Replacements at the interface between a nanobody and a DUF6916 family protein

The nanobody covers a patch on a DUF6916 family protein from Oceanospirillales where a short helix near the N-terminus lies beside a loop and its flanking strands. The patch is largely hydrophobic, with acidic side chains around it. All structures and outcomes here are computed predictions, and none is a laboratory measurement.

Target sequence: MDNLDKNLFTEIINQAVSVDLPDGSGAAELVITEVESCSLNGDEWESFCVCLQGEDNCHLPQGTYQVSHAIFGTQDIFLSPKSPTDYEIIINRKKA

Starting nanobody: EVQLVESGGGLVQAGGSLRLSCVASGITISNNIVAWYRQPPGNERDWVATIFKKYIFYADSVKGRFTVSRDNAKNTLYLQMNSLEPEDTATYYCWDHNAKIWGQGTLVTVSS

Predicted complex (target, then binder):
Amino acid sequence: MDNLDKNLFTEIINQAVSVDLPDGSGAAELVITEVESCSLNGDEWESFCVCLQGEDNCHLPQGTYQVSHAIFGTQDIFLSPKSPTDYEIIINRKKA
Amino acid sequence: EVQLVESGGGLVQAGGSLRLSCVASGITISNNIVAWYRQPPGNERDWVATIFKKYIFYADSVKGRFTVSRDNAKNTLYLQMNSLEPEDTATYYCWDHNAKIWGQGTLVTVSS
Repeated sequence: MDNLDKNLFTEIINQAVSVDLPDGSGAAELVITEVESCSLNGDEWESFCVCLQGEDNCHLPQGTYQVSHAIFGTQDIFLSPKSPTDYEIIINRKKA
Repeated sequence: EVQLVESGGGLVQAGGSLRLSCVASGITISNNIVAWYRQPPGNERDWVATIFKKYIFYADSVKGRFTVSRDNAKNTLYLQMNSLEPEDTATYYCWDHNAKIWGQGTLVTVSS
């Protein structure tokens, strides 16, 4: 996750990422809608939230998924559902 | 005409190194999402590495052995492949995601 910083995700707002389904049946498409900073982290750490939205029948349980995009290829990313269609990625990283 | 032309493939023994080049013409690749893919014999095309601005990403199978770079003055993408294994045998392609253009490929064969 070291190269997955806030600026990278901001570059791809309104673009889709592909999330491999755990049963191997295919992939779900989630669109990045928002990137928000956490104001509580200091100079050595960055914390931010990436908000994503899936289609009406998207129902992904919390967990780590293979997530793909043209920029970063395939990465293992922890997704947390906020609703059946709304998801978030919370990234806490040490600044280089 | 817009083209991507790969070169540098060949036959190499396991443990060896090769450097692939992808020269772009008709487009400028310096700010594009550009990538290497590979297609092993009888298999689908697999992602290898991507470069976009300062961001560089690698497939897990090549991390630590392969290095992607770009020379903006020569409009050229490179792939340095070290510690090659027989499983790296494939036709290697460069891809410009913004232009939606593939190169023609360069064959890499790694023998044991």

Numbering runs sequentially along each chain, not by an antibody scheme. The binder meets the target through CDR2, with help from I33 in CDR1, H97 in CDR3 and framework W47. Each mutant is made from, and compared with, the best design so far, called the parent.

The first replacement is F to I at position 57 in CDR2, where the ring lies against target N3, L4, L8, I71 and F72. The mutant is likely a better binder and becomes the parent. I57 keeps only the L4 contact, and binder I56 loses its backbone hydrogen bond to N3. However, binder T50 gains a hydrogen bond to the backbone of target A70, and binder F52 reaches L8. The smaller side chain may let its neighbours settle closer.

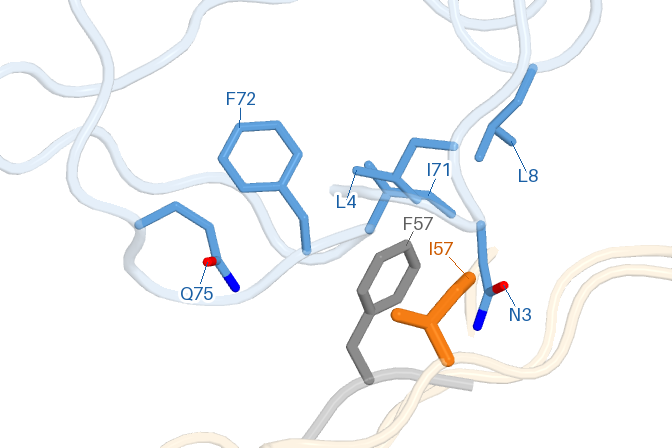
F to I at position 57 near target L4, L8, I71 and F72, with the old side chain gray, the new one orange and target residues blue. Here and below, any dashes link polar atoms that lie close in one sampled model; the text goes by what most predictions agree on, which may be fewer bonds.

I to R at position 33 changes the CDR1 residue resting on target A70 and I71. It is predicted to impair binding severely, and no reliable pose emerges. A long, charged side chain probably suits this nonpolar spot badly.

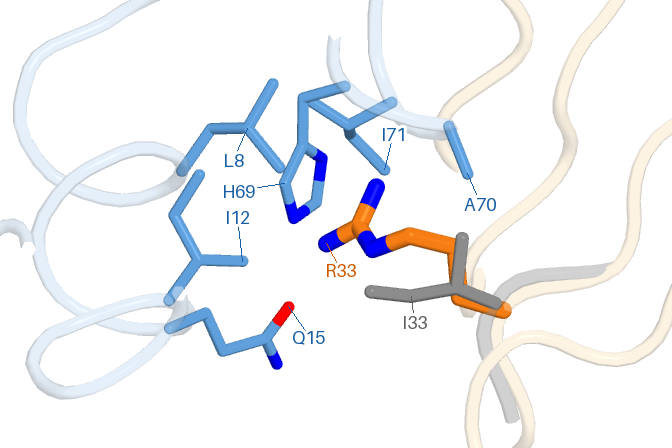
I to R at position 33, overlaid on the parent's pose, near target H69, A70 and I71.

The next mutant combines I to F at position 33, A to V at position 35 and Y to G at position 55. Binder I33 contacts target A70 and I71, A35 only grazes A70, and Y55 in CDR2 hydrogen-bonds to target D5 while lying against D5 and L8. With these replacements, binding is likely to be much poorer. The complex is too uncertain to read, and added bulk near A70 cannot be separated from loss of the tyrosine.

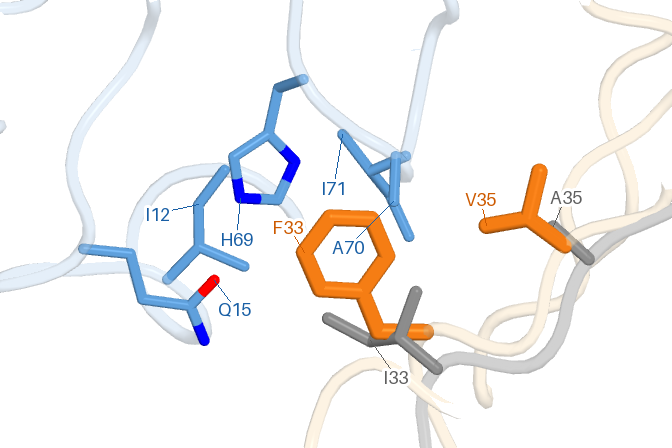
I to F at position 33 and A to V at position 35, overlaid on the parent's pose, near target A70 and I71.

Another mutant carries I to V at position 33, F to L at position 52 and Y to W at position 55. The original residues cover target A70 and I71, then L8, E11 and I71, then D5 and L8, respectively. We would expect binding far weaker than the parent's. No dependable arrangement is found, so keeping these side chains hydrophobic appears insufficient, although none can be singled out.

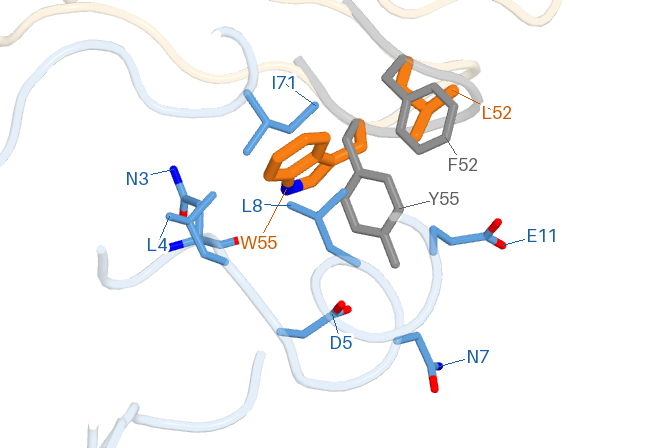
Y to W at position 55 and F to L at position 52, overlaid on the parent's pose, near target D5, L8 and E11.

T to R at position 50 alters a CDR2 residue that hydrogen-bonds to the backbone of target A70 and touches I71. This is likely a much poorer binder, with no clear placement on the target. Arginine may be too large for a site so close to the target's main chain.

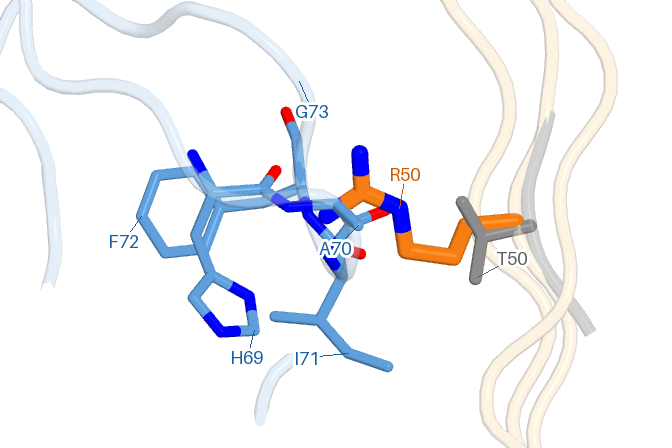
T to R at position 50, overlaid on the parent's pose, near target A70, I71 and F72.

T to S at position 50 changes the same threonine, with its bond to A70 and contact with I71. It improves predicted binding, and this mutant becomes the parent. Serine keeps both interactions, so the contacts do not explain the gain. Removing the methyl group may relieve crowding.

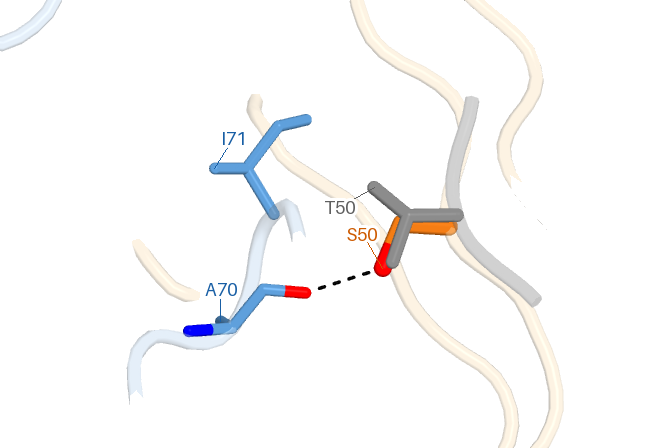
T to S at position 50, beside target A70 and I71.

I to L at position 33 puts an isomer in place of the isoleucine on target A70 and I71. If it is made, binding is likely to be much poorer. Leucine still touches both residues, and binder K53 adds packing against target E11, so the contacts offer no explanation. The site may depend on isoleucine's particular branching.

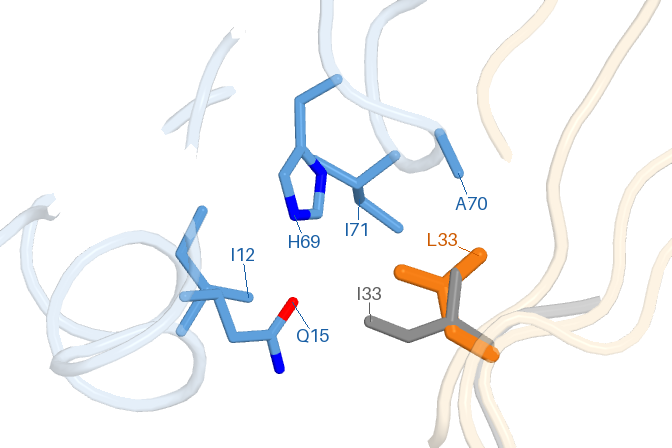
I to L at position 33, near target H69, A70 and I71.

I to N at position 33 substitutes a polar amide for the hydrocarbon against target A70 and I71. For this mutant we would expect far weaker binding, and its position on the target is unresolved. Asparagine probably matches neither the shape nor the nonpolar character of isoleucine.

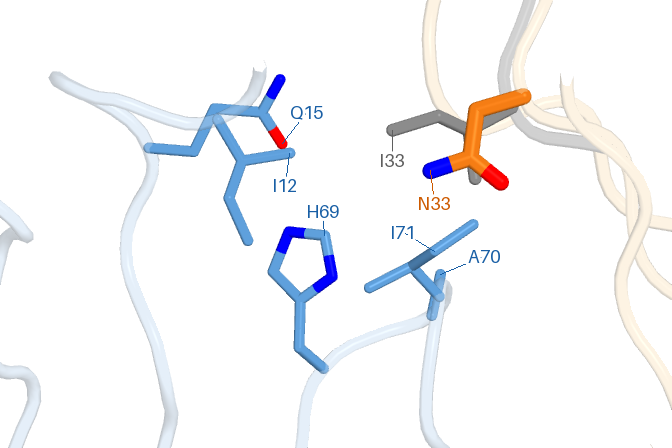
I to N at position 33, overlaid on the parent's pose, near target Q15, A70 and I71.

S to T at position 50, Y to R at position 55 and H to N at position 97 are made together. Binder S50 engages target A70 and I71, Y55 engages D5 and L8, and H97 rests on A70. The result is likely a much poorer binder, without a trustworthy pose. Threonine has already proved less favourable than serine in the predictions, but the other replacements may also contribute.

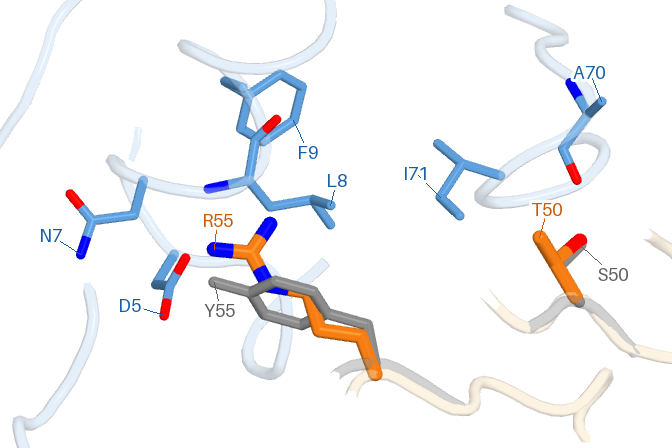
Y to R at position 55 and S to T at position 50, overlaid on the parent's pose, near target D5, L8 and A70.

Y to N at position 55, I to K at position 57 and H to F at position 97 form the next mutant. In the parent, Y55 meets target D5 and L8, I57 now touches both L4 and I71, and H97 meets A70. The combination sharply impairs predicted binding and leaves the docking uncertain. Polar groups facing L4, L8 and I71 are a plausible cause, though no replacement is isolated.

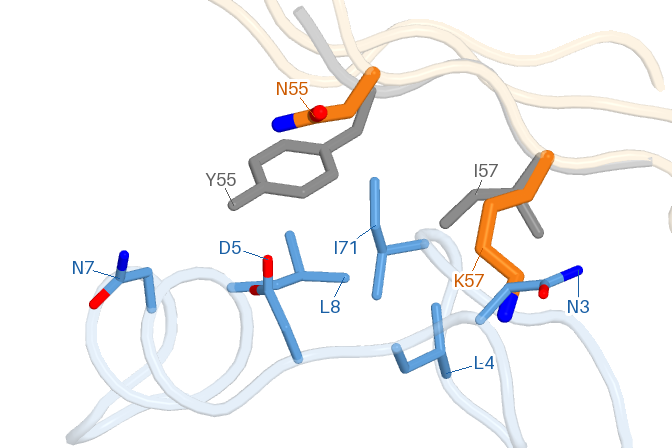
I to K at position 57 and Y to N at position 55, overlaid on the parent's pose, near target L4, D5 and L8.

I to Y at position 33 brings an aromatic ring to the contact with target A70 and I71. With it, binding is likely to be far poorer, and no settled complex results. The ring may not fit the space that isoleucine fills.

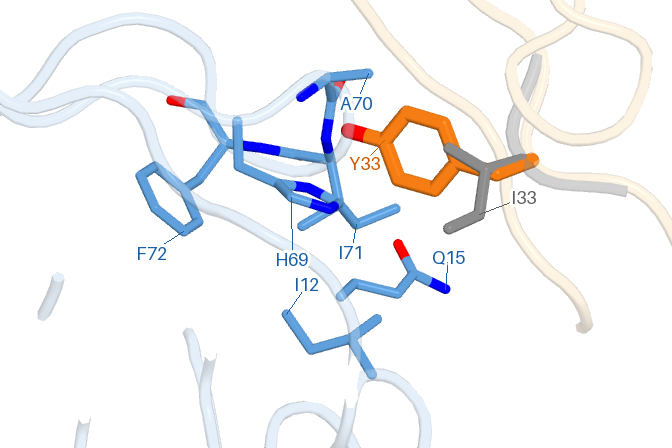
I to Y at position 33, overlaid on the parent's pose, near target I12, A70 and I71.

Y to D at position 55 removes the side chain that bonds to target D5 and covers L8. We would expect much weaker binding than the parent's. The pose is unreliable, but aspartate would presumably leave L8 exposed and bring a negative charge toward that of D5.

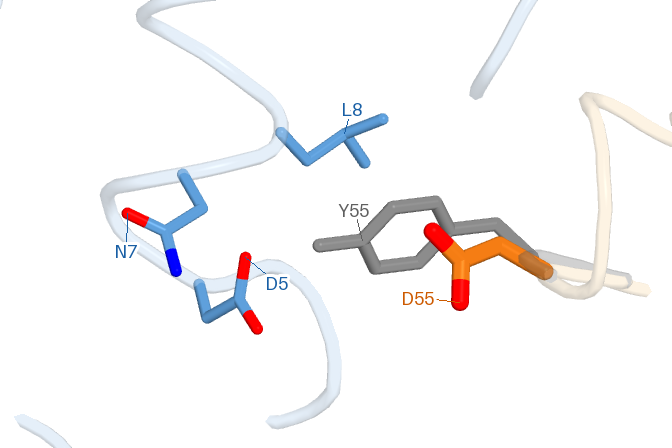
Y to D at position 55, overlaid on the parent's pose, near target D5, N7 and L8.

F to Y at position 52 adds a hydroxyl to the CDR2 ring lying on target L8, E11 and I71. The mutant is likely a poorer binder, though the decline is less severe than the earlier ones. Y52 hydrogen-bonds to E11 and still packs against E11 and I71, but no longer against L8. Binder W47 also loses a hydrogen bond that it makes to the A70 backbone in this parent. The new bond apparently does not repay these losses.

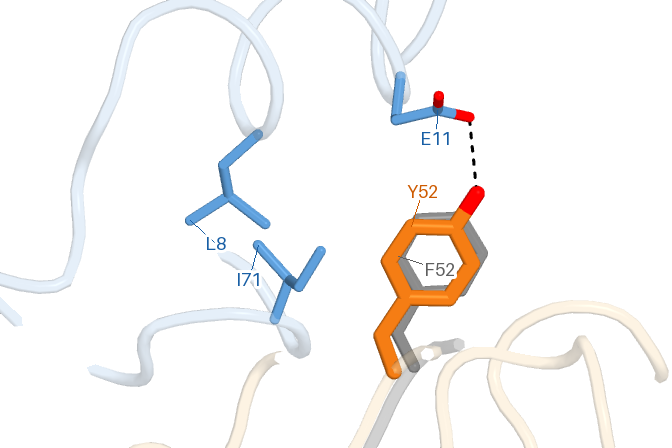
F to Y at position 52, beside target L8, E11 and I71.

S to T at position 50, F to L at position 52 and I to T at position 57 all affect CDR2 residues touching target I71. S50 also bonds to A70, F52 reaches L8 and E11, and I57 reaches L4. Together they are predicted to impair binding greatly, and the binder finds no convincing seat. Thinner hydrophobic cover around I71 may be responsible, but the effects cannot be separated.

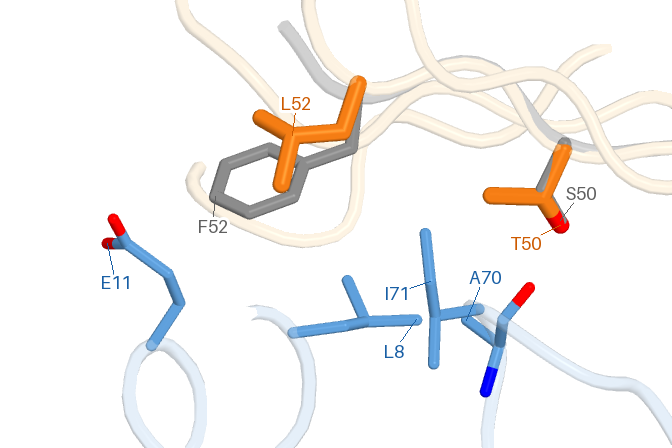
F to L at position 52 and S to T at position 50, overlaid on the parent's pose, near target L8, A70 and I71.

I to D at position 33 places a carboxylate where isoleucine meets target A70 and I71. If it is made, binding is likely to be much poorer. The geometry remains undetermined, but burying a charge here would be costly, and isoleucine's fit would again be lost.

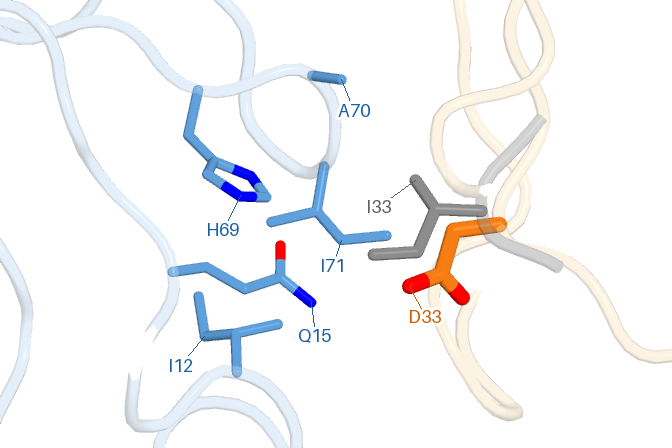
I to D at position 33, overlaid on the parent's pose, near target H69, A70 and I71.

The next mutant has S to G at position 50, K to R at position 53 and I to F at position 57, all in CDR2. Binder S50 bonds to target A70 and touches I71, K53 forms a salt bridge with E11, and I57 contacts L4 and I71. We would expect stronger binding, and all three replacements pass into the new parent. G50 only brushes A70 and I71, R53 keeps the salt bridge, and F57 again spans N3, L4, L8, I71 and F72. Binder I33 gains contact with target H69 and W47 with A70, while F52 leaves L8. Glycine may let the target loop approach closely even with the larger ring restored, but no single replacement can be credited.

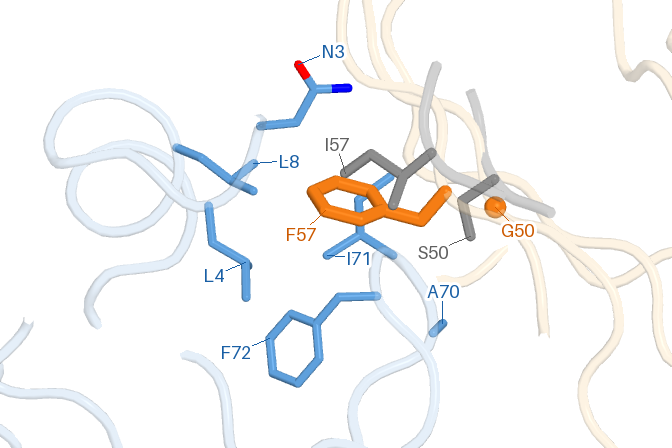
I to F at position 57 and S to G at position 50, near target L4, A70, I71 and F72.

N to D at position 32, G to T at position 50 and H to N at position 97 follow. Binder N32 in CDR1 has no consistent contact, G50 skims target A70 and I71, and H97 lies on A70. This is likely a far poorer binder than the parent. D32 stays out of steady contact, T50 presses on I71, and N97 hardly reaches A70. Binder I33 loses H69, and W47 loses both its bond and its packing with A70. Binder K54 gains a salt bridge to target D5, but binder D60 approaches the like-charged target D76. Bulk at position 50 may push the loop away, although the other replacements confound this reading.

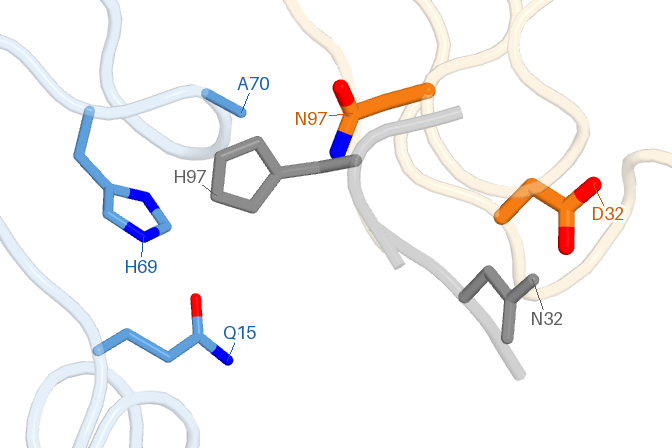
H to N at position 97 and N to D at position 32, near target Q15, H69 and A70.

G to N at position 50 adds a side chain where the parent scarcely meets target A70 and I71. It strongly impairs predicted binding. N50 hydrogen-bonds to the backbone of both residues, but the pose shifts, parting binder I33 from H69 and W47 from A70. These losses match those of the previous mutant, suggesting that room matters more here than hydrogen bonds.

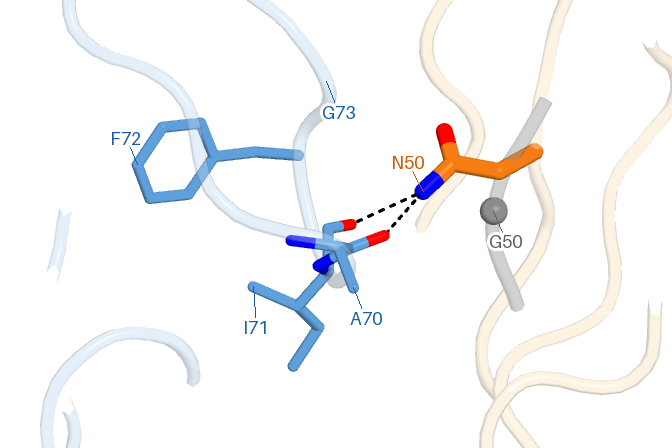
G to N at position 50, near target A70, I71, F72 and G73.

F to Y at position 57 adds a hydroxyl to the ring contacting target N3, L4, L8, I71 and F72. With this replacement, binding is likely to be much poorer, and no credible pose is obtained. A site that accepts isoleucine or phenylalanine may have neither space nor a partner for the hydroxyl.

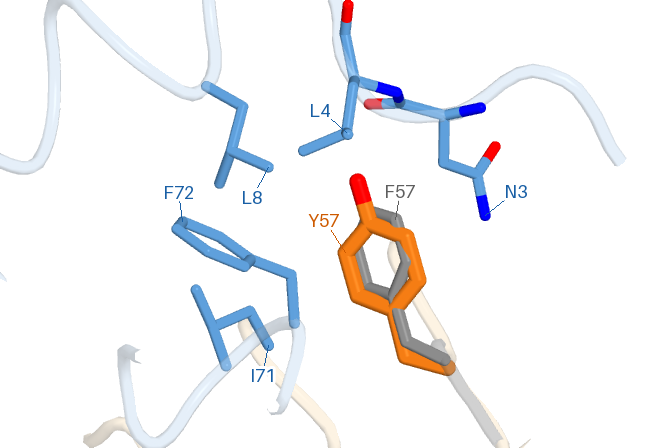
F to Y at position 57, overlaid on the parent's pose, near target L4, L8, I71 and F72.

The best design overall is the mutant with G50, R53 and F57. Because F57 is the original residue, it differs from the start only by T to G at position 50 and K to R at position 53. Its interface is modelled with confidence, and its predicted binding is far better than the starting nanobody's.

Final nanobody: EVQLVESGGGLVQAGGSLRLSCVASGITISNNIVAWYRQPPGNERDWVAGIFRKYIFYADSVKGRFTVSRDNAKNTLYLQMNSLEPEDTATYYCWDHNAKIWGQGTLVTVSS

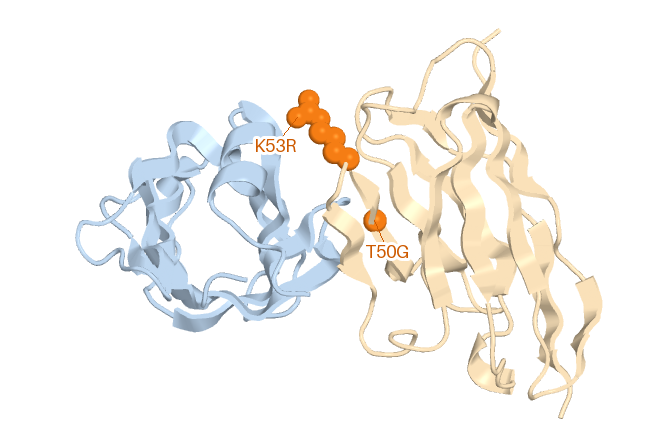
The whole final complex, with the target pale blue, the binder pale orange and side chains that differ from the start as orange spheres.

Against this target, the predictions favor close, mostly nonpolar packing around A70 and I71. Binder position 33 needs isoleucine, since even leucine fares badly. Position 50 does best with a small residue, serine or, in the final combination, glycine. Phenylalanine suits position 52 against E11 and I71, and phenylalanine or isoleucine suits the hydrophobic site near L4 at position 57. At the acidic rim, the favored designs keep Y55 on target D5 and L8, and lysine or arginine at position 53 opposite E11. They also retain W47 and H97 against the target loop, though W47 is never varied and H97 never alone. The predictions argue against bulk at position 50, aspartate at 55, added hydroxyls at 52 and 57, and new hydrogen bonds gained at the expense of existing packing.